# Tuning a minibinder against the toxin RelE

The target, the addiction module toxin RelE from Methylocella silvestris: MKAYRTRSFQREAKNDGVSDEDCAEALRRAERGLIDADLGGCLIKQRIPRGNRGAAKGSSAIIFYKREEIAVYLHIFPKSGKANLTRSELEAYRAFAQELEKLTAEKFEELVAKKGWRELQI

The starting design, a 69-residue minibinder: MSKKKEEKIIKILDRYPDGDSDILKNLLKKNGDKDPDFLYNIFKLFLEFFGPDPDDELYKELKKVIYGE

In silico complex, binder last:
């Protein structure tokens, strides 16, 4: 399993106090089949728990996800708001998911090297 | 997002060798008849995921077109 985070996701995670391990735990839950919301088009929305009661105060992430293959963290819903994707936003995320599905491992490494993406250690 | 803004963004990206414009062009080819809100979100997400370094003048130029006007 390969996991990546976009440049914008990393800024959002820092601003919300979401650690690398918090992200990894959310992905491990998905790998066990525990998906909080299936958005279709290889997109999921997962809570980012922070211990007990952390889910009630925690963030949620939009993830491009193919089980046992790849995950890309795309966006954080901040804990201080009721941010939901609008219909047009969801359609845009789905369109990007289709493009992400076509990318090679070489392209993801280029994004890490040149576009501020980071690999997440599971 | 207007067609005029769309063309402006593509021209900006084509001036820079590492603009990743192929990804955006594929998205637009598949989805070019979608409503203006969808297209705005496409360009916004493109800038956020594949855009140049935020300190780069190219990033600032793209941001002004996408979010300005």
């Amino acid at each position: 399993m390969k996991a990546y985070r976009t440049r914008s996701f990393q800024r959002e995670a820092k601003n919300d106090g979401v650690s690398d391990e918090d992200c990894a735990e959310a992905l491990r839950r998905a790998e066990r089949g525990l998906i909080d919301a299936d958005l279709g088009g290889c997109l999921i929305k997962q809570r980012i728990p922070r211990g007990n009661r952390g889910a009630a105060k925690g963030s949620s992430a939009i993830i491009f996800y193919k089980r046992e293959e790849i995950a890309v963290y795309l966006h954080i819903f901040p804990k201080s708001g009721k941010a939901n994707l609008t219909r047009s936003e969801l359609e845009a995320y789905r369109a990007f998911a289709q493009e992400l599905e076509k990318l090679t491992a070489e392209k993801f490494e280029e994004l890490v090297a040149k576009k501020g993406w980071r690999e997440l250690q599971i | 997002m207007s067609k005029k803004k769309e063309e402006k963004i593509i021209k900006i990206l084509d001036r820079y060798p590492d603009g990743d414009s192929d990804i955006l062009k594929n998205l637009l080819k598949k989805n070019g008849d979608k409503d203006p809100d969808f297209l705005y979100n496409i360009f916004k997400l493109f800038l956020e995921f594949f855009g140049p370094d935020p300190d780069d003048e190219l990033y600032k130029e793209l941001k002004k077109v996408i979010y300005g006007e």

The site centered on a target helix carrying S88, A92, Y93, A95, F96 and E99, with T6, R7, S8, L74, K107, L111, K115 and W117 also within the binder's reach. The binder approached it with its second and third helices and nearby loops. All structures and outcomes here came from prediction rather than measurement, and real binding may differ.

Each candidate was made from, and compared with, the template, meaning the best design up to that point. Mutations always refer to the binder.

## 1. F49M

F49M was predicted to bind about as tightly as the template, and was not kept. Near the end of the binder's third helix, F49 lay against target T6, L74 and F96, with a backbone hydrogen bond to W117. Methionine preserved all of this, suggesting that a flexible hydrophobic chain could stand in for the ring.

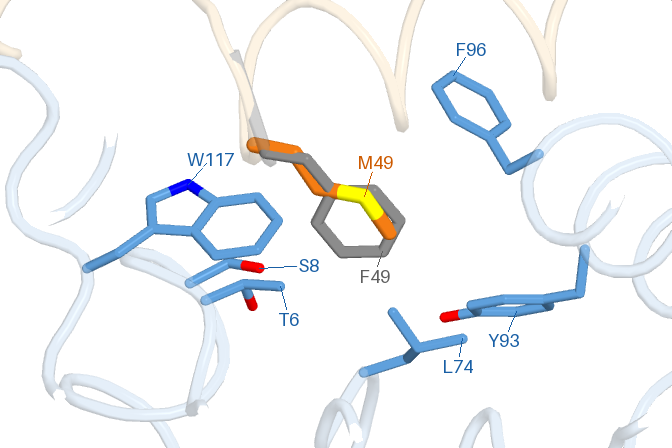
F49M, with the old side chain in gray, the new one in orange, and target residues including T6, L74, F96 and W117 in blue. Dashes in these pictures mark polar contacts in a single prediction; some don't hold up in repeat predictions, and the text doesn't count them.

## 2. L45M + F49Q

With L45M + F49Q, predicted binding became far weaker. M45, in the third helix, kept the leucine's contacts with target A92, Y93 and F96. Q49 left L74 and formed hydrogen bonds around target T6, R7 and S8, while binder L27 and I42 lost F96. A polar amide may have suited this hydrophobic patch poorly, although the mutations were not separated.

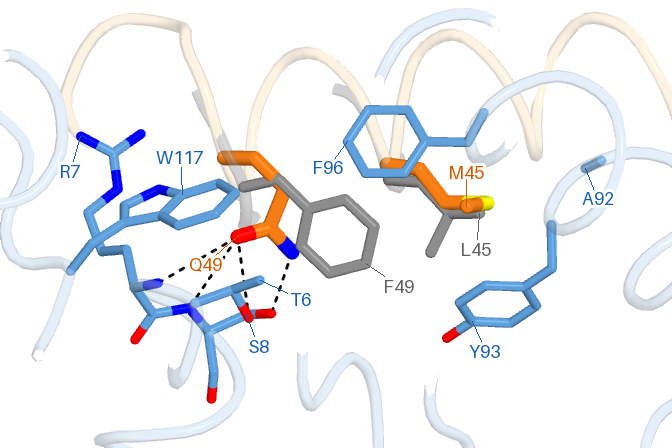
L45M + F49Q with target T6, R7, S8, A92, Y93, F96 and W117.

## 3. Y59F

Y59F was predicted to bind more weakly. Y59, in the fourth helix, only grazed target R7, and phenylalanine made no consistent target contact. Binder G51 also lost its backbone hydrogen bond to R7, so the tyrosine hydroxyl may have helped to position that loop.

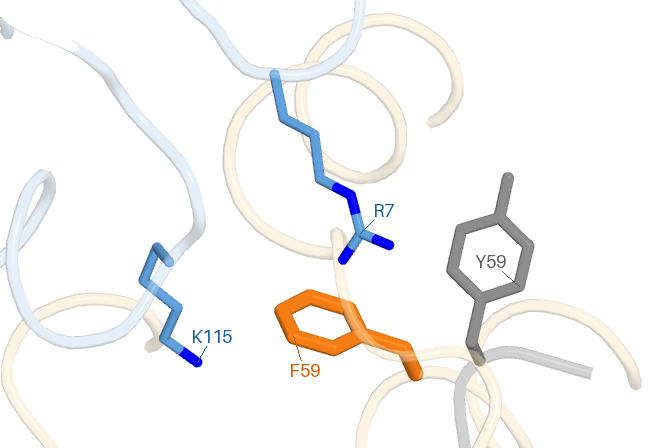
Y59F with target R7 and K115.

## 4. I42F

Weaker binding was also predicted for I42F. In the third helix, I42 rested on target A92 and F96, whereas the ring shifted to A95 and F96. Binder L27 lost its contacts with those same residues, and N41 lost its hydrogen bond to target S88. The larger side chain probably crowded its neighbors.

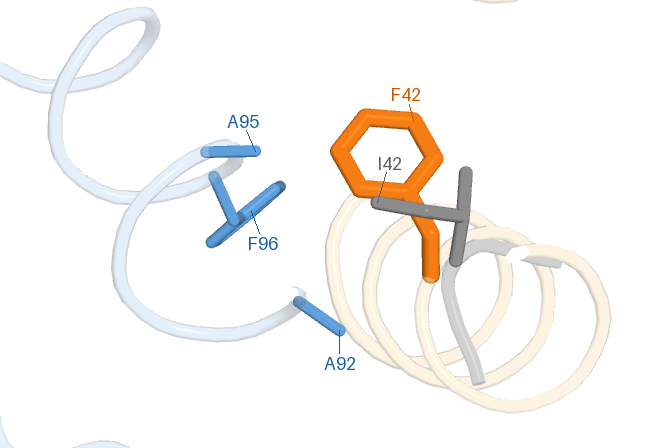
I42F with target A92, A95 and F96.

## 5. D37I + P52F

The candidate D37I + P52F was predicted to bind more weakly. Position 37, in the third helix, hardly reached target S88 with either residue. In the following loop, replacing P52 removed a backbone hydrogen bond to target R7, while binder P54 lost R7 and F50 lost its backbone bond to K115. Proline's rigidity may have shaped this loop, but neither mutation was tested alone.

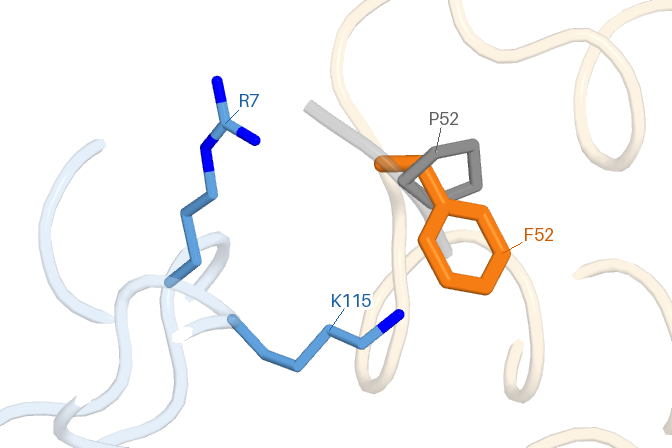
P52F with target R7 and K115.

## 6. F38V

F38V was predicted to bind more tightly and became the template. Early in the third helix, F38 had covered target E91, A92 and A95. Valine instead sat against S88 and E91, toward the start of the target helix. A compact side chain may have let the helices settle together more easily, though the contacts alone did not explain the gain.

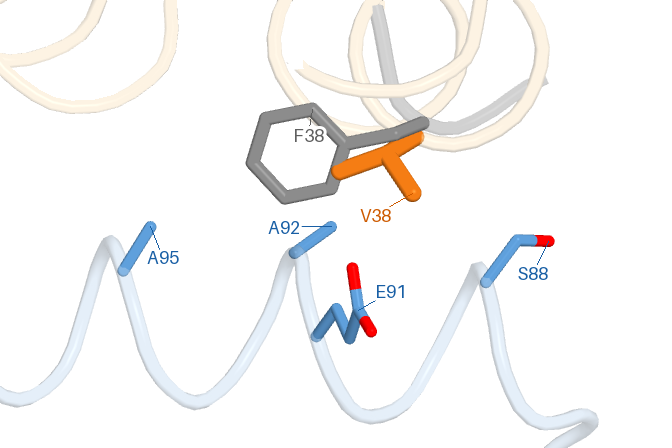
F38V with target S88, E91, A92 and A95.

## 7. E48N

E48N left predicted binding essentially unchanged and was not adopted. In this template E48, late in the third helix, only brushed target R7 and S8, while N48 made a backbone hydrogen bond to R7. Elsewhere, binder D53 gained a salt bridge to R7 and D20 lost one to K115. Such gains and losses may have balanced out.

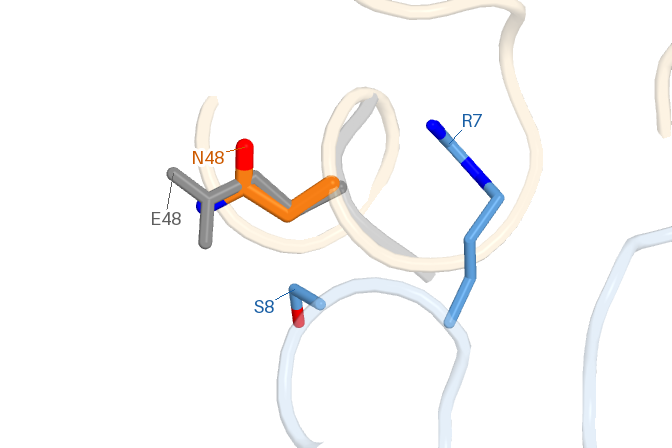
E48N with target R7 and S8.

## 8. F49R

The prediction for F49R was far weaker binding. Arginine abandoned the ring's contacts with target T6, L74, Y93 and F96, and the backbone bond to W117 disappeared. It instead hydrogen-bonded to S8 and H75 and formed a salt bridge with E12, close to the like-charged R11. As with glutamine, new polar contacts apparently could not replace hydrophobic packing.

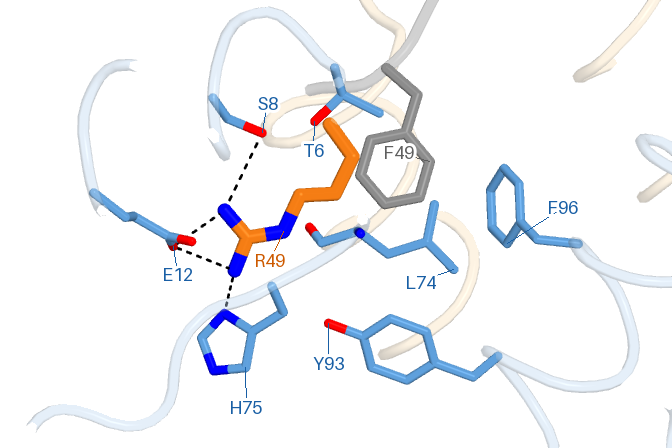
F49R with target T6, S8, E12, L74, H75, Y93 and F96.

## 9. N26S + L45I

Together, N26S + L45I were predicted to bind more tightly, and both entered the template. In the second helix, N26 had scarcely reached target E99, whereas serine, whose hydroxyl can donate and accept, hydrogen-bonded to E99 and K102. I45 kept target Y93 and F96 but released A92. Nearby, binder E48 gained a backbone bond to R7 and a salt bridge to R11, and F49 packed against W117. Either mutation, or both, could have produced the gain.

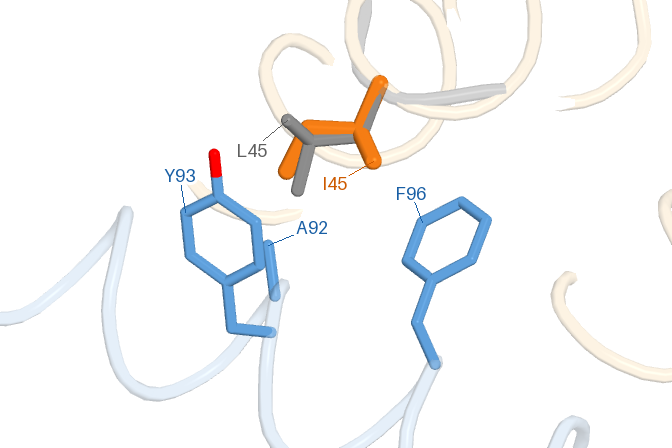
L45I with target A92, Y93 and F96.

## 10. I42L

I42L gave weaker predicted binding. Leucine touched target A92 and F96 just as isoleucine had, and binder I45 even gained A92, so the contacts offered no explanation. Taken with I42F, the result suggested that this position favored isoleucine's particular shape, which branches next to the backbone.

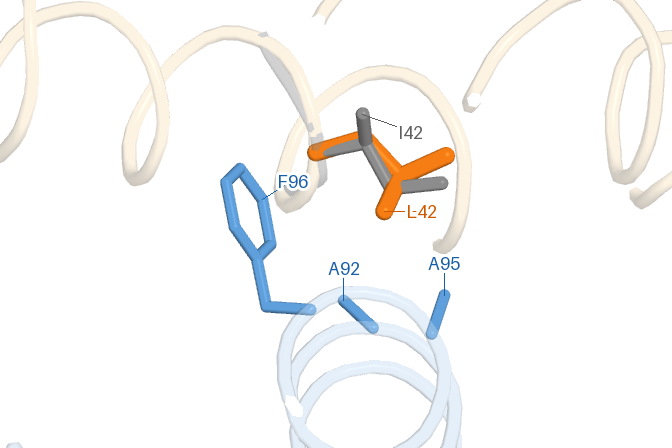
I42L with target A92, A95 and F96.

## 11. D37G

For D37G, predicted binding stayed about the same, and so did the template. Both aspartate and glycine made only marginal contact with target S88. Since the whole side chain could be removed, it probably contributed little to the interface.

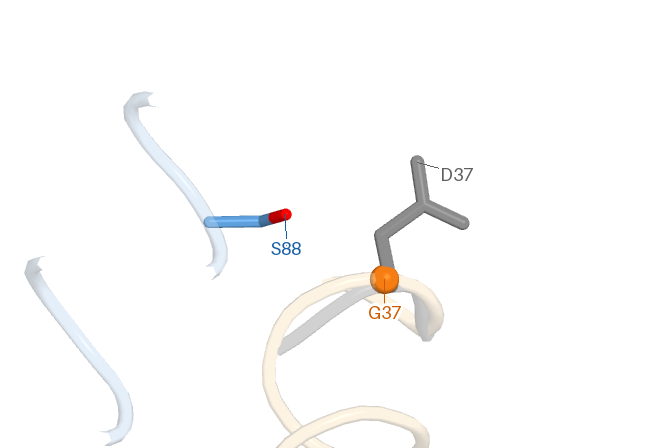
D37G with target S88.

## 12. E6Q + E48D

E6Q + E48D was predicted to bind more weakly. Position 6, in the first helix, had no lasting target contact before or after. D48 rested on target S8, without the glutamate's backbone bond to R7 or salt bridge to R11, and binder P54 lost R7. Aspartate may have been too short to reach R11, but E48N had been tolerated on an earlier template, and E6Q could also have contributed.

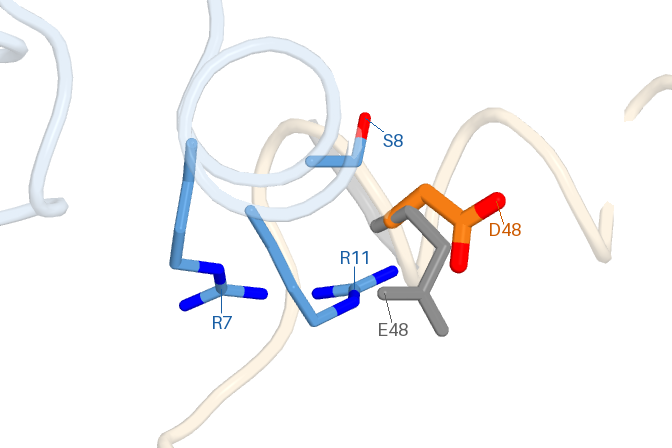
E48D with target R7, S8 and R11.

## 13. L27Y + F49I

Binding was predicted to be far weaker with L27Y + F49I. In the second helix, L27 had spanned target A95, F96 and E99. Tyrosine kept only A95, and neighboring binder S26 lost its hydrogen bonds to E99 and K102. I49 retained target T6, F96 and W117 but no longer reached L74. Packing thus thinned in both places, and this candidate could not show which mattered more.

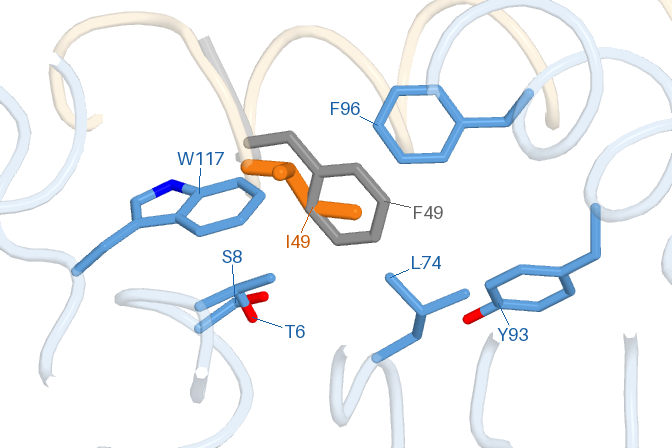
F49I with target T6, S8, L74, Y93, F96 and W117.

## 14. I42L + E48D

Combining I42L + E48D weakened predicted binding. L42 added target A95 to its contacts with A92 and F96, while binder L27 lost A95. D48 kept the backbone bond to target R7 this time, but again lacked the R11 salt bridge. Because I42L was unfavorable alone, this result said little about E48D itself.

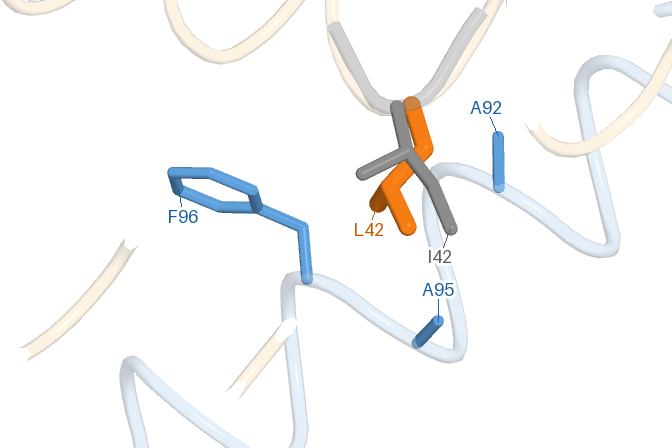
I42L with target A92, A95 and F96.

## 15. L27F + G51R

L27F + G51R was predicted to bind far more weakly. F27 kept target F96 and E99 but lost A95, and binder S26 lost its bond to K102. Replacing G51, just after the third helix, removed its backbone hydrogen bond to target R7, and those from binder L47 and E48 vanished too. Glycine may have allowed a turn that arginine could not, and a positive charge beside R7 would be unwelcome. The ring at 27 may have shared the blame.

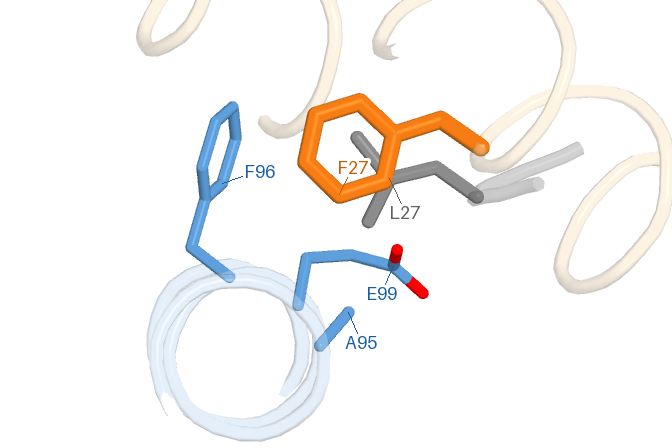
L27F with target A95, F96 and E99.

## 16. F49I

On its own, F49I was predicted to bind more weakly. Isoleucine held target T6 and W117 but lost L74 and F96, while binder L47 and E48 lost their backbone bonds to R7, and E48 its salt bridge to R11. Unlike methionine, isoleucine seemed to lack the reach for this patch. The drop was smaller than in candidate 13, suggesting that L27Y had added a cost there.

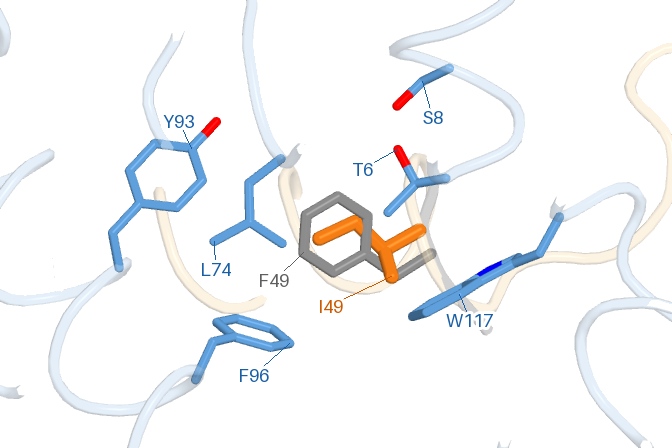
F49I with target T6, S8, L74, Y93, F96 and W117.

## The final design

The best design was candidate 9, carrying N26S + F38V + L45I: MSKKKEEKIIKILDRYPDGDSDILKSLLKKNGDKDPDVLYNIFKIFLEFFGPDPDDELYKELKKVIYGE

It was predicted to bind more tightly than the starting design, with a confidently modelled interface.

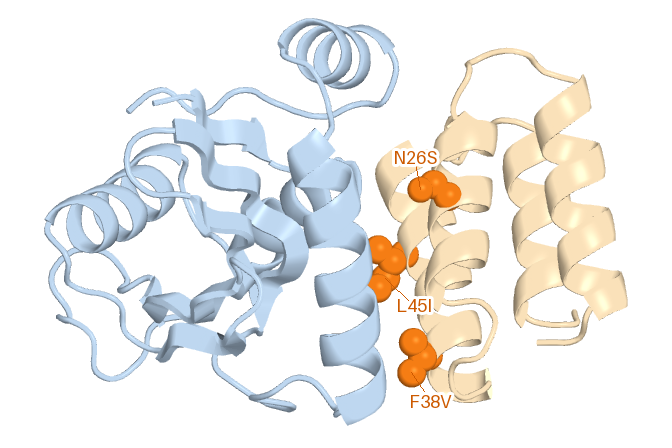
The final complex, with the target in pale blue, the binder in pale orange and the side chains that differ from the start as orange spheres.

## What this target wants from a binder

The predictions favored a well-fitted hydrophobic surface around target F96, formed by binder L27, I42, I45, F46, F49 and F50. Position 49 needed a hydrophobic side chain long enough to reach target L74, either phenylalanine or methionine. Isoleucine was preferred at 42 and valine over phenylalanine at 38, while S26 and I45 were supported only as a pair.

Around this core, the favored design offered target R7 backbone hydrogen bonds from binder L47, E48, G51 and P52, with Y59 possibly supporting the loop. It also matched the target's charges, pairing binder D20 with K107 and K115, K30 with E99, K34 with E91, and E48 with R11, although none of these pairs was shown to be essential.

The predictions argued against polar, charged or short branched residues at 49, and against leucine or phenylalanine at 42. More tentatively, since these changes came only in pairs, they disfavored aromatic rings at 27, aspartate at 48, and bulky replacements for G51 or P52.